# Mutational analysis of a minibinder against a DUF6884 protein

The target is a DUF6884 domain-containing protein from Flavobacteriales.

Target sequence: MLYILAMTSKKIALIACVKEKKSVPCAVAEMYVSSDFKSWMDYAESWGASQIYILSGKYGLLELEEKIAPYDVNLNIASSQERKRWAHGVIEKLQDRTFLREDYFLVLANSNYSEYIIPHLKHYSMPLNID

Starting binder: NSEAAVAALFGGVSAEQLSREAAEQGVDLADFSSEDVRDLRKAYKRARKMLRRNGVRSPESQLAFAFFFFRKSQQ

Folding the sequences together gives this model.
């Protein structure tokens, strides 16, 4: 048991949604229809993600099996206050599913999605961060 | 020399960073053939194009995605 507990830190991928979506309700895993999004999913899987979550501008933190309607909310044009409120909602869900200070986070998102999330994380990387 | 050709692709990244990322992705640069260099060059162009259209210019990100796309192309 002690050996297992020493290896309990997980690899968590957080992937921002993309504009290109299916036109009908479907599972989150099938909603986003860009080659870039597919590449980010594949990158997270190759990295060894044990959990993959989608950062939706409308719905917040989504699990891949959830069924959602298509949407057109663009977090990139939201105010700083709107993004902060959105991020706090994401963190509430995320802390129920992960250990924010122990788990390793791969954040495949630009700063508009990540800037108010990152301060809550201890171990992370941001390969899509805009300098 | 294949190792020299790879280093030239990633001139904005240190040799240490290059070696670390190759190892992270399971890529053995010492055994690179001329075909492997060509395939890595293609993967690098693909990574740079994807990252640029998403506003990312970081050499470290280019390196990470280049090796990722390279490894996927070998599967």
């Amino acid at each position: 048991m002690l050996y297992i507990l020493a290896m309990t830190s997980k690899k968590i991928a957080l992937i921002a949604c993309v504009k290109e979506k299916k036109s009908v309700p479907c599972a989150v895993a099938e909603m986003y229809v860009s080659s870039d999004f597919k590449s980010w999913m594949d990158y997270a899987e190759s990295w060894g993600a044990s959990q993959i979550y989608i950062l939706s501008g409308k719905y917040g933190l989504l699990e891949l099996e959830e069924k959602i309607a298509p949407y057109d909310v663009n977090l990139n044009i939201a105010s700083s206050q709107e993004r902060k409120r959105w991020a706090h909602g994401v963190i509430e869900k995320l802390q129920d599913r992960t250990f924010l200070r122990e788990d390793y986070f791969l954040v495949l998102a630009n700063s508009n999605y990540s800037e108010y999330i990152i301060p809550h994380l201890k171990h992370y990387s941001m390969p899509l961060n805009i300098d | 020399n294949s190792e020299a050709a790879v280093a030239a692709l990633f001139g904005g990244v240190s040799a240490e960073q290059l070696s670390r990322e190759a190892a992270e992705q399971g890529v053995d640069l010492a055994d690179f053939s001329s075909e492997d260099v060509r395939d890595l060059r293609k993967a690098y162009k693909r990574a740079r194009k994807m990252l640029r259209r998403n506003g990312v210019r970081s050499p470290e990100s280019q390196l990470a995605f280049a090796f990722f796309f390279f490894r996927k192309s070998q599967q």

All structures and binding outcomes here are computed predictions, and none comes from an assay.

## The periphery, helix 3 and the adjoining loop

The first candidate, S14→T, has about the same predicted affinity as the starting binder, which remains the parent. Neither side chain at this binder loop position engages the target steadily. A salt bridge appears between binder K72 and target D42, with no evident benefit.

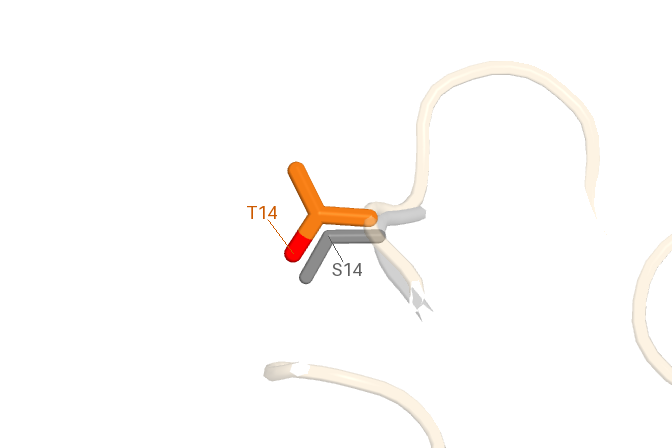
S14→T, with no target residue near enough to draw; close-ups show old side chains in gray, new ones in orange and target residues in blue. These views use one predicted model apiece and draw its polar contacts as dashes; a bond that most other predictions lack is treated as absent in the text.

In a word, the predicted effect of R46→K is neutral, and the parent is kept. The arginine in binder helix 3 only grazes target S39, so little seems to be lost when lysine makes no lasting contact.

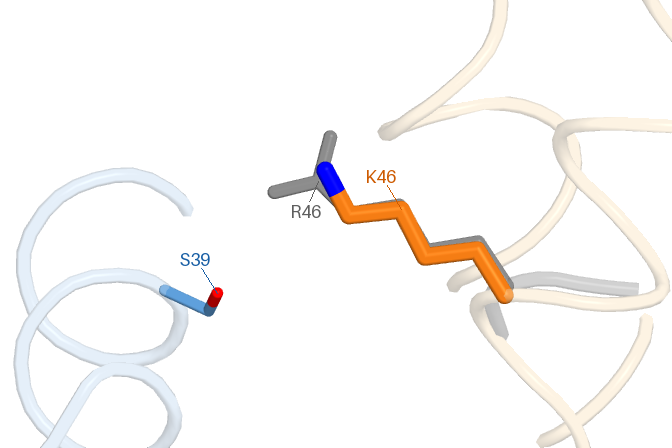
R46→K beside target S39.

Set against the parent, R53→Y is predicted to bind far more weakly. The helix 3 arginine forms a salt bridge with target D36, which uncharged tyrosine cannot replace. The candidate has no reliable placement on the target, suggesting that this charge pair helps anchor the helix.

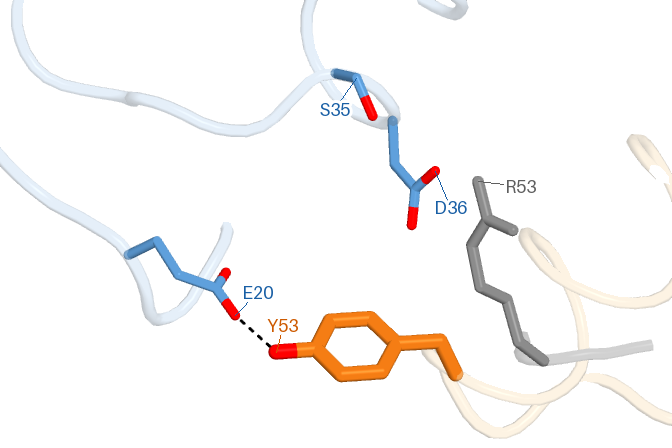
R53→Y with target E20, S35 and D36.

With N54→Q/V56→S, the modelled complex strengthens greatly, and this candidate becomes the parent. In helix 3, the longer Q54 still rests against target W40 but trades a hydrogen bond with target D36 for one with target N110. In the loop, S56 replaces valine's packing against target L128 with a hydrogen bond to that residue's backbone.

Binder R46, M50 and L51 also gain contacts with target S39, D36 and L128, respectively, while binder F65 leaves target W40 and binder F68 leaves target S46. The interface appears to resettle, and neither mutation can be credited alone.

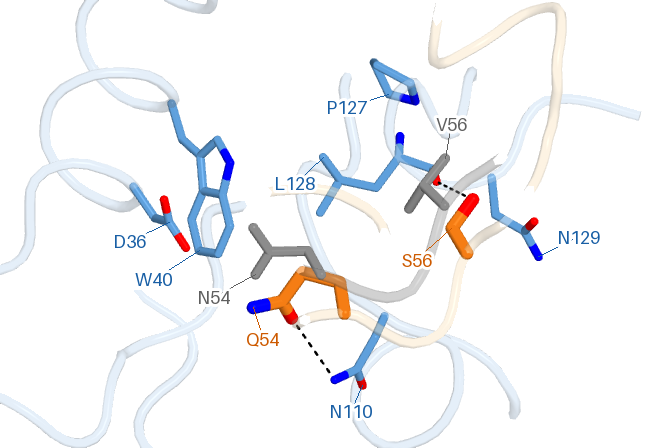
N54→Q/V56→S with target D36, W40, N110 and P127–N129.

## Helix 4 and its neighbours

The S61→E mutant should bind far less avidly than the parent. In binder helix 4, S61 hydrogen-bonds to the backbone of target P127, N129 and I130 and lies against target L128. Glutamate yields no credible pose, plausibly because it is too long for this space and cannot donate a hydrogen bond.

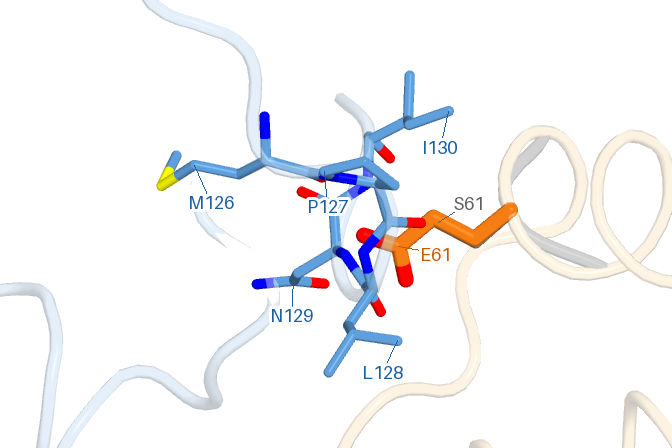
S61→E laid onto the parent's pose, with target M126–I130.

The computed affinity of F68→E is far lower than the parent's. The helix 4 phenylalanine lies against target D42 and Y43, whereas the candidate cannot be placed reliably. Glutamate probably both forfeits aromatic packing and brings a negative charge near target D42.

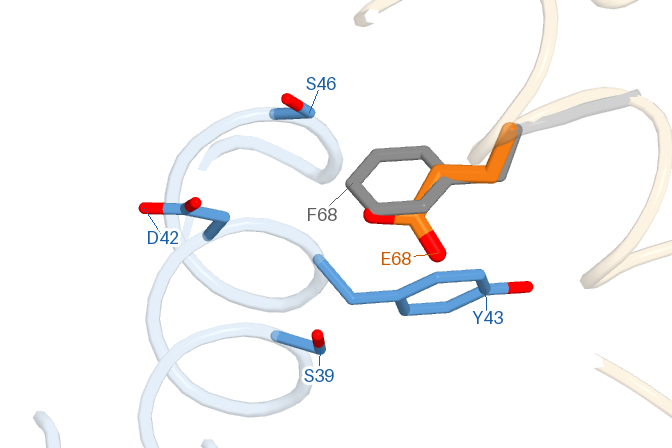
F68→E laid onto the parent's pose, with target S39, D42, Y43 and S46.

For F65→W, the one-word prediction is better, and the mutation is carried forward. Tryptophan retains phenylalanine's contacts with target Y43, P127 and L128, extends to target S39, W40 and L108, and hydrogen-bonds to the backbone of target P127. Its larger ring and NH donor appear to suit this mostly hydrophobic pocket between helix and loop. Binder S56 also gains a hydrogen bond to target N129.

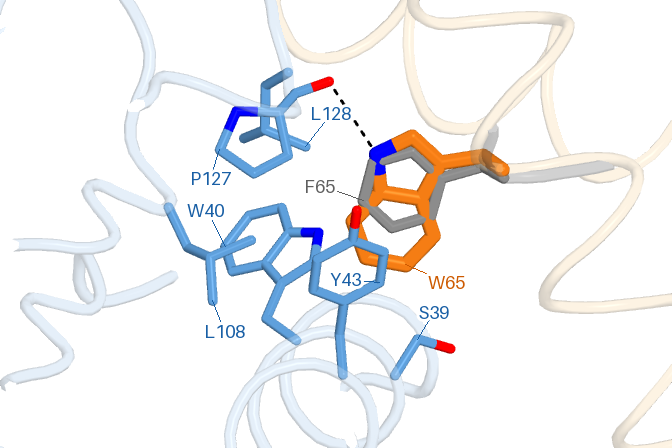
F65→W among target S39, W40, Y43, L108, P127 and L128.

Tried again on the W65 parent, S61→E is predicted to bind much more weakly. The binder adopts a different pose, in which glutamate contacts target N110 and hydrogen-bonds to the backbone of target S111. Serine's bonds to target P127, N129 and I130 are gone, again suggesting that glutamate does not fit there.

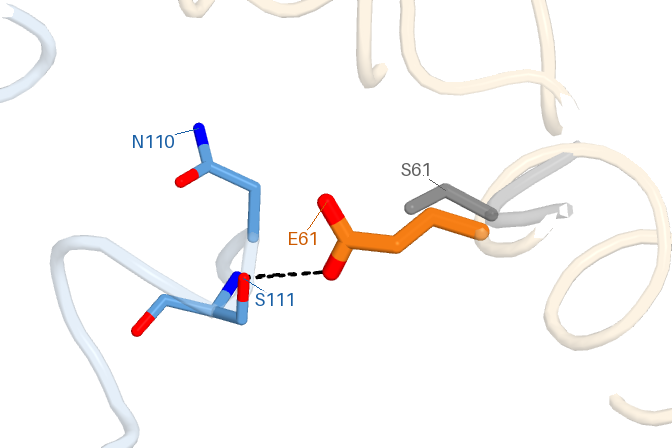
S61→E with the parent laid onto the new pose, beside target N110 and S111.

Owing to L51→F/E60→Y, the modelled complex weakens sharply. F51 in helix 3 meets target L128 as leucine does, but Y60 in helix 4 gives up glutamate's packing against target I130. Hydrogen bonds from binder Q54 to target N110, and from binder S56 and S61 to target N129, disappear. New contacts of binder S58 with target D131 and binder F68 with target S46 apparently do not compensate. Either bulky ring, or both, could be responsible.

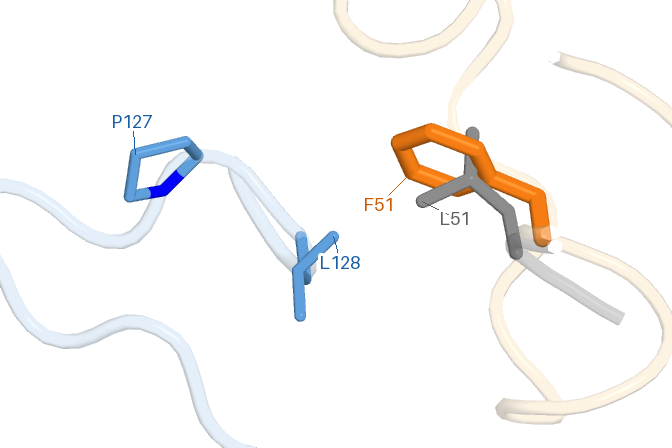
L51→F beside target P127 and L128.

The S61→I/W65→Q mutant should hold the target far less avidly than the parent does. Isoleucine lacks the hydroxyl that bonds to the target loop's backbone, and glutamine lacks the ring that fills the pocket. No dependable pose emerges, and the two effects cannot be separated.

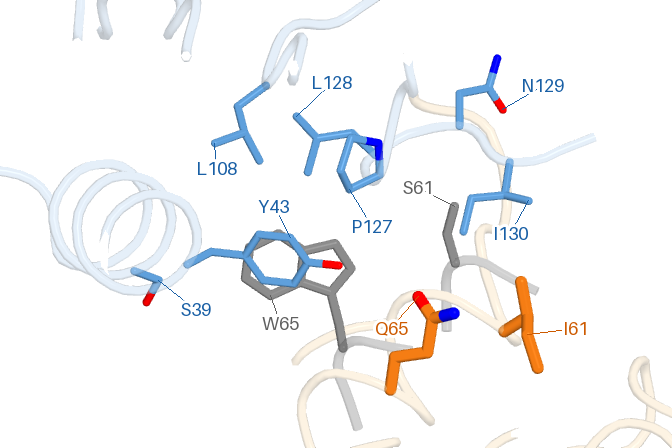
S61→I/W65→Q laid onto the parent's pose, with target S39, Y43, L108 and P127–I130.

Predicted affinity for S61→Y falls far below the parent's. Tyrosine lies against target P127 and N129 and bonds to the backbone of target M126, in place of serine's backbone bonds. Binder Q54 loses target N110, binder S56 exchanges its hydrogen bonds for one to the backbone of target N129, and binder S58 gains target D131. A hydroxyl alone seems insufficient, so small size probably matters too.

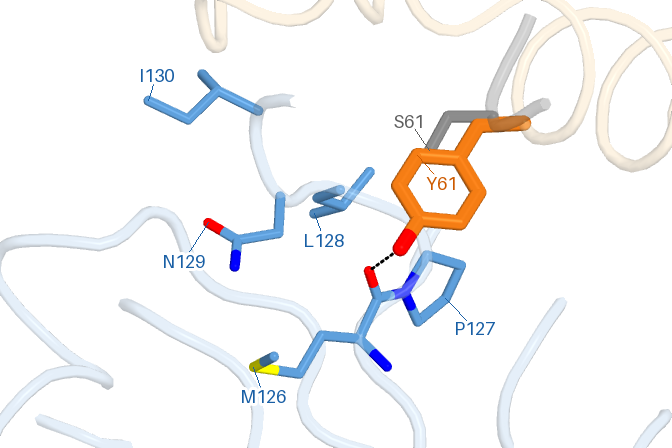
S61→Y beside target M126–I130.

## The pocket and its rim

In a word, A64→R is predicted to be better, and this candidate becomes the parent. The helix 4 alanine scarcely reaches target I130, whereas arginine lies along target Y43 and I130 and hydrogen-bonds to that tyrosine. A long chain with a polar tip appears to suit this site, outweighing the loss of the bond between binder S56 and target N129.

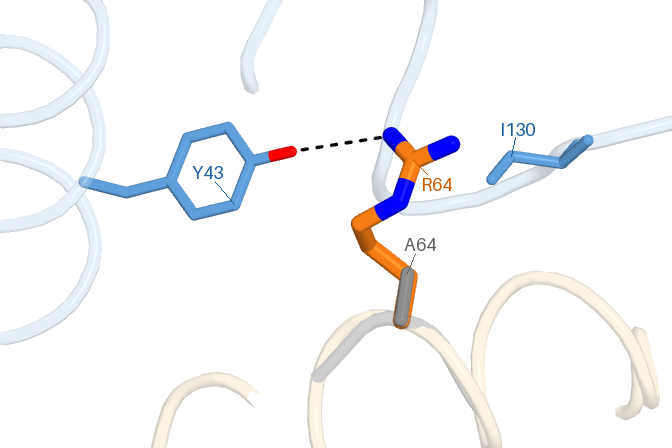
A64→R with target Y43 and I130.

Compared with this parent, M50→Y is expected to bind far more weakly. The helix 3 methionine nestles against target D36 and W40, while the tyrosine candidate finds no convincing pose. A rigid ring may not fit where a flexible chain does.

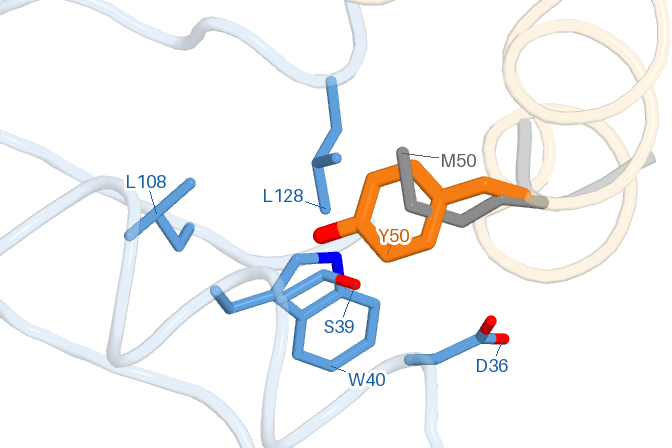
M50→Y laid onto the parent's pose, with target D36, S39, W40, L108 and L128.

With S58→R/E60→R, the modelled complex stays about as strong as before, and the parent is retained. Binder loop residue 58 trades a hydrogen bond to the backbone of target I130 for bonding and packing with target N129, and binder S61 gains contacts with target L128. R60 rests on target I130 as glutamate does, suggesting that this contact depends on the chain more than on its charge.

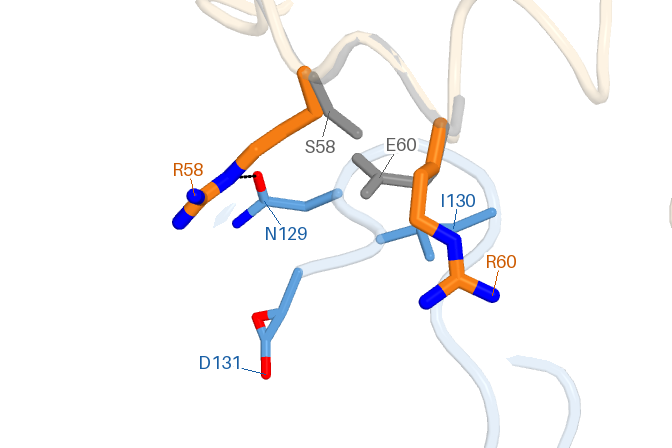
S58→R/E60→R with target N129, I130 and D131.

The W65→I mutant should bind much less avidly than the parent, and its position on the target is uncertain. Although hydrophobic, isoleucine is probably too short to span the pocket from target W40 to P127, and its side chain offers no hydrogen bond.

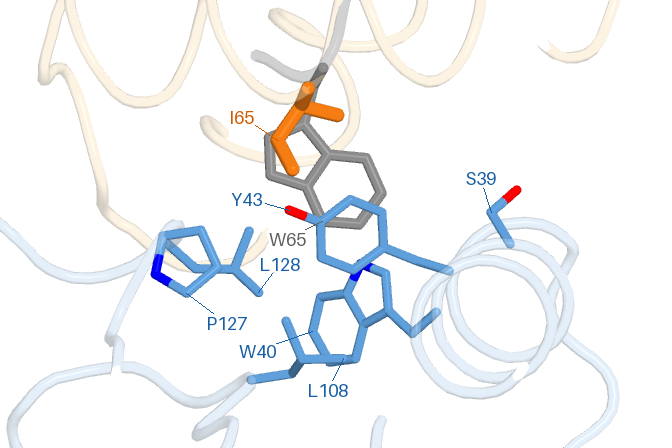
W65→I among target S39, W40, Y43, L108, P127 and L128.

The computed affinity of R64→F/R71→H is lower than the parent's. F64 contacts target Y43, P127 and I130 but lacks arginine's hydrogen bond to target Y43, and binder W65 loses touch with target S39. Binder position 71, also in helix 4, has no stable contact either way. Position 64 is thus the likelier cause, although this candidate does not isolate it.

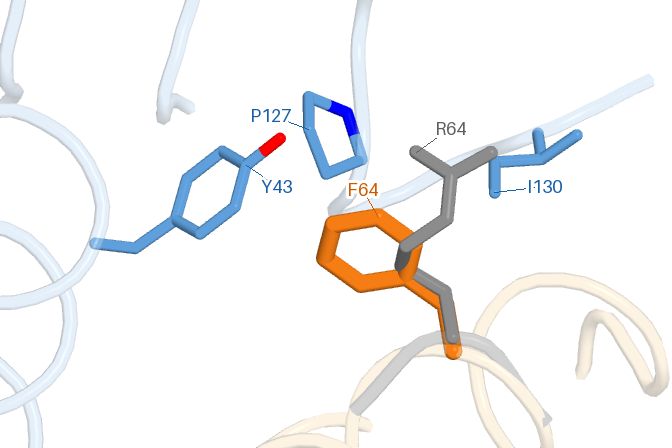
R64→F with target Y43, P127 and I130.

Put briefly, W65→Y is predicted to be far worse. No trustworthy pose is found, perhaps because tyrosine reproduces neither tryptophan's breadth nor the geometry of its bond to target P127. The contacts do not explain why phenylalanine supports a pose in earlier parents while tyrosine does not here.

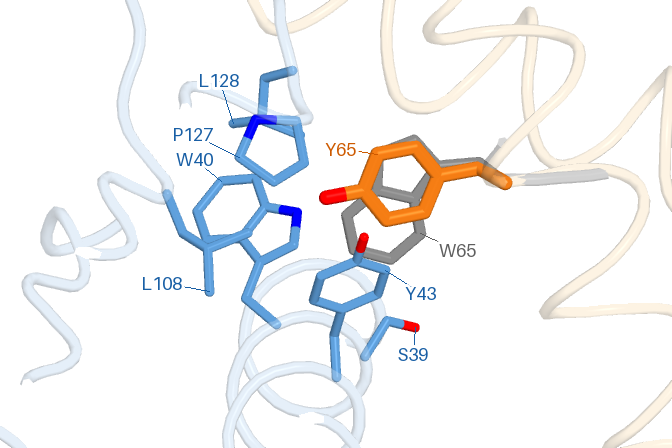
W65→Y laid onto the parent's pose, with target S39, W40, Y43, L108, P127 and L128.

## The whole interface

The best design carries N54→Q/V56→S/A64→R/F65→W. It is predicted to bind far better than the starting binder, and its interface is modelled with confidence.

Final binder: NSEAAVAALFGGVSAEQLSREAAEQGVDLADFSSEDVRDLRKAYKRARKMLRRQGSRSPESQLRWAFFFFRKSQQ

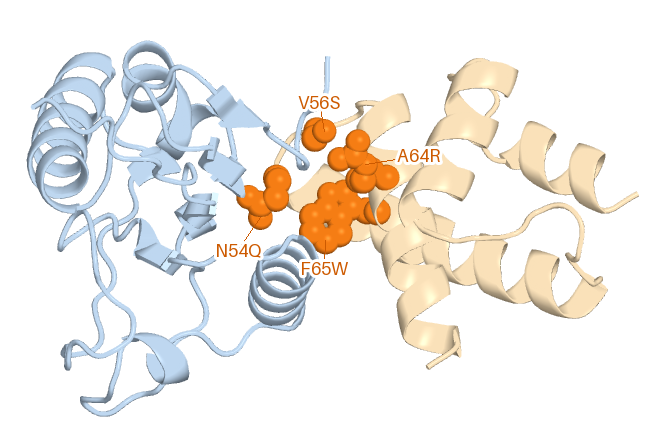
The final complex, with the target pale blue, the binder pale orange and side chains that differ from the start as orange spheres.

The predictions favor a binder that bridges the target's D36–S46 helix and P127–I130 loop. Tryptophan at binder position 65 fills the pocket between them, supported by flexible M50 and aromatic F68. Around this core, they favor arginine at 53 for target D36, arginine at 64 for target Y43, and a small hydrogen-bond donor, serine, at 61 for the target loop's backbone. Binder Q54 and S56 are favored as a pair, bonding to target N110 and the backbone of target L128.

Binder positions 14, 46, 58 and 60 appear to tolerate some polar substitutions. The predictions argue against larger side chains at 61, an acid at 68, tyrosine at 50 or 53, and any tested alternative to tryptophan at 65.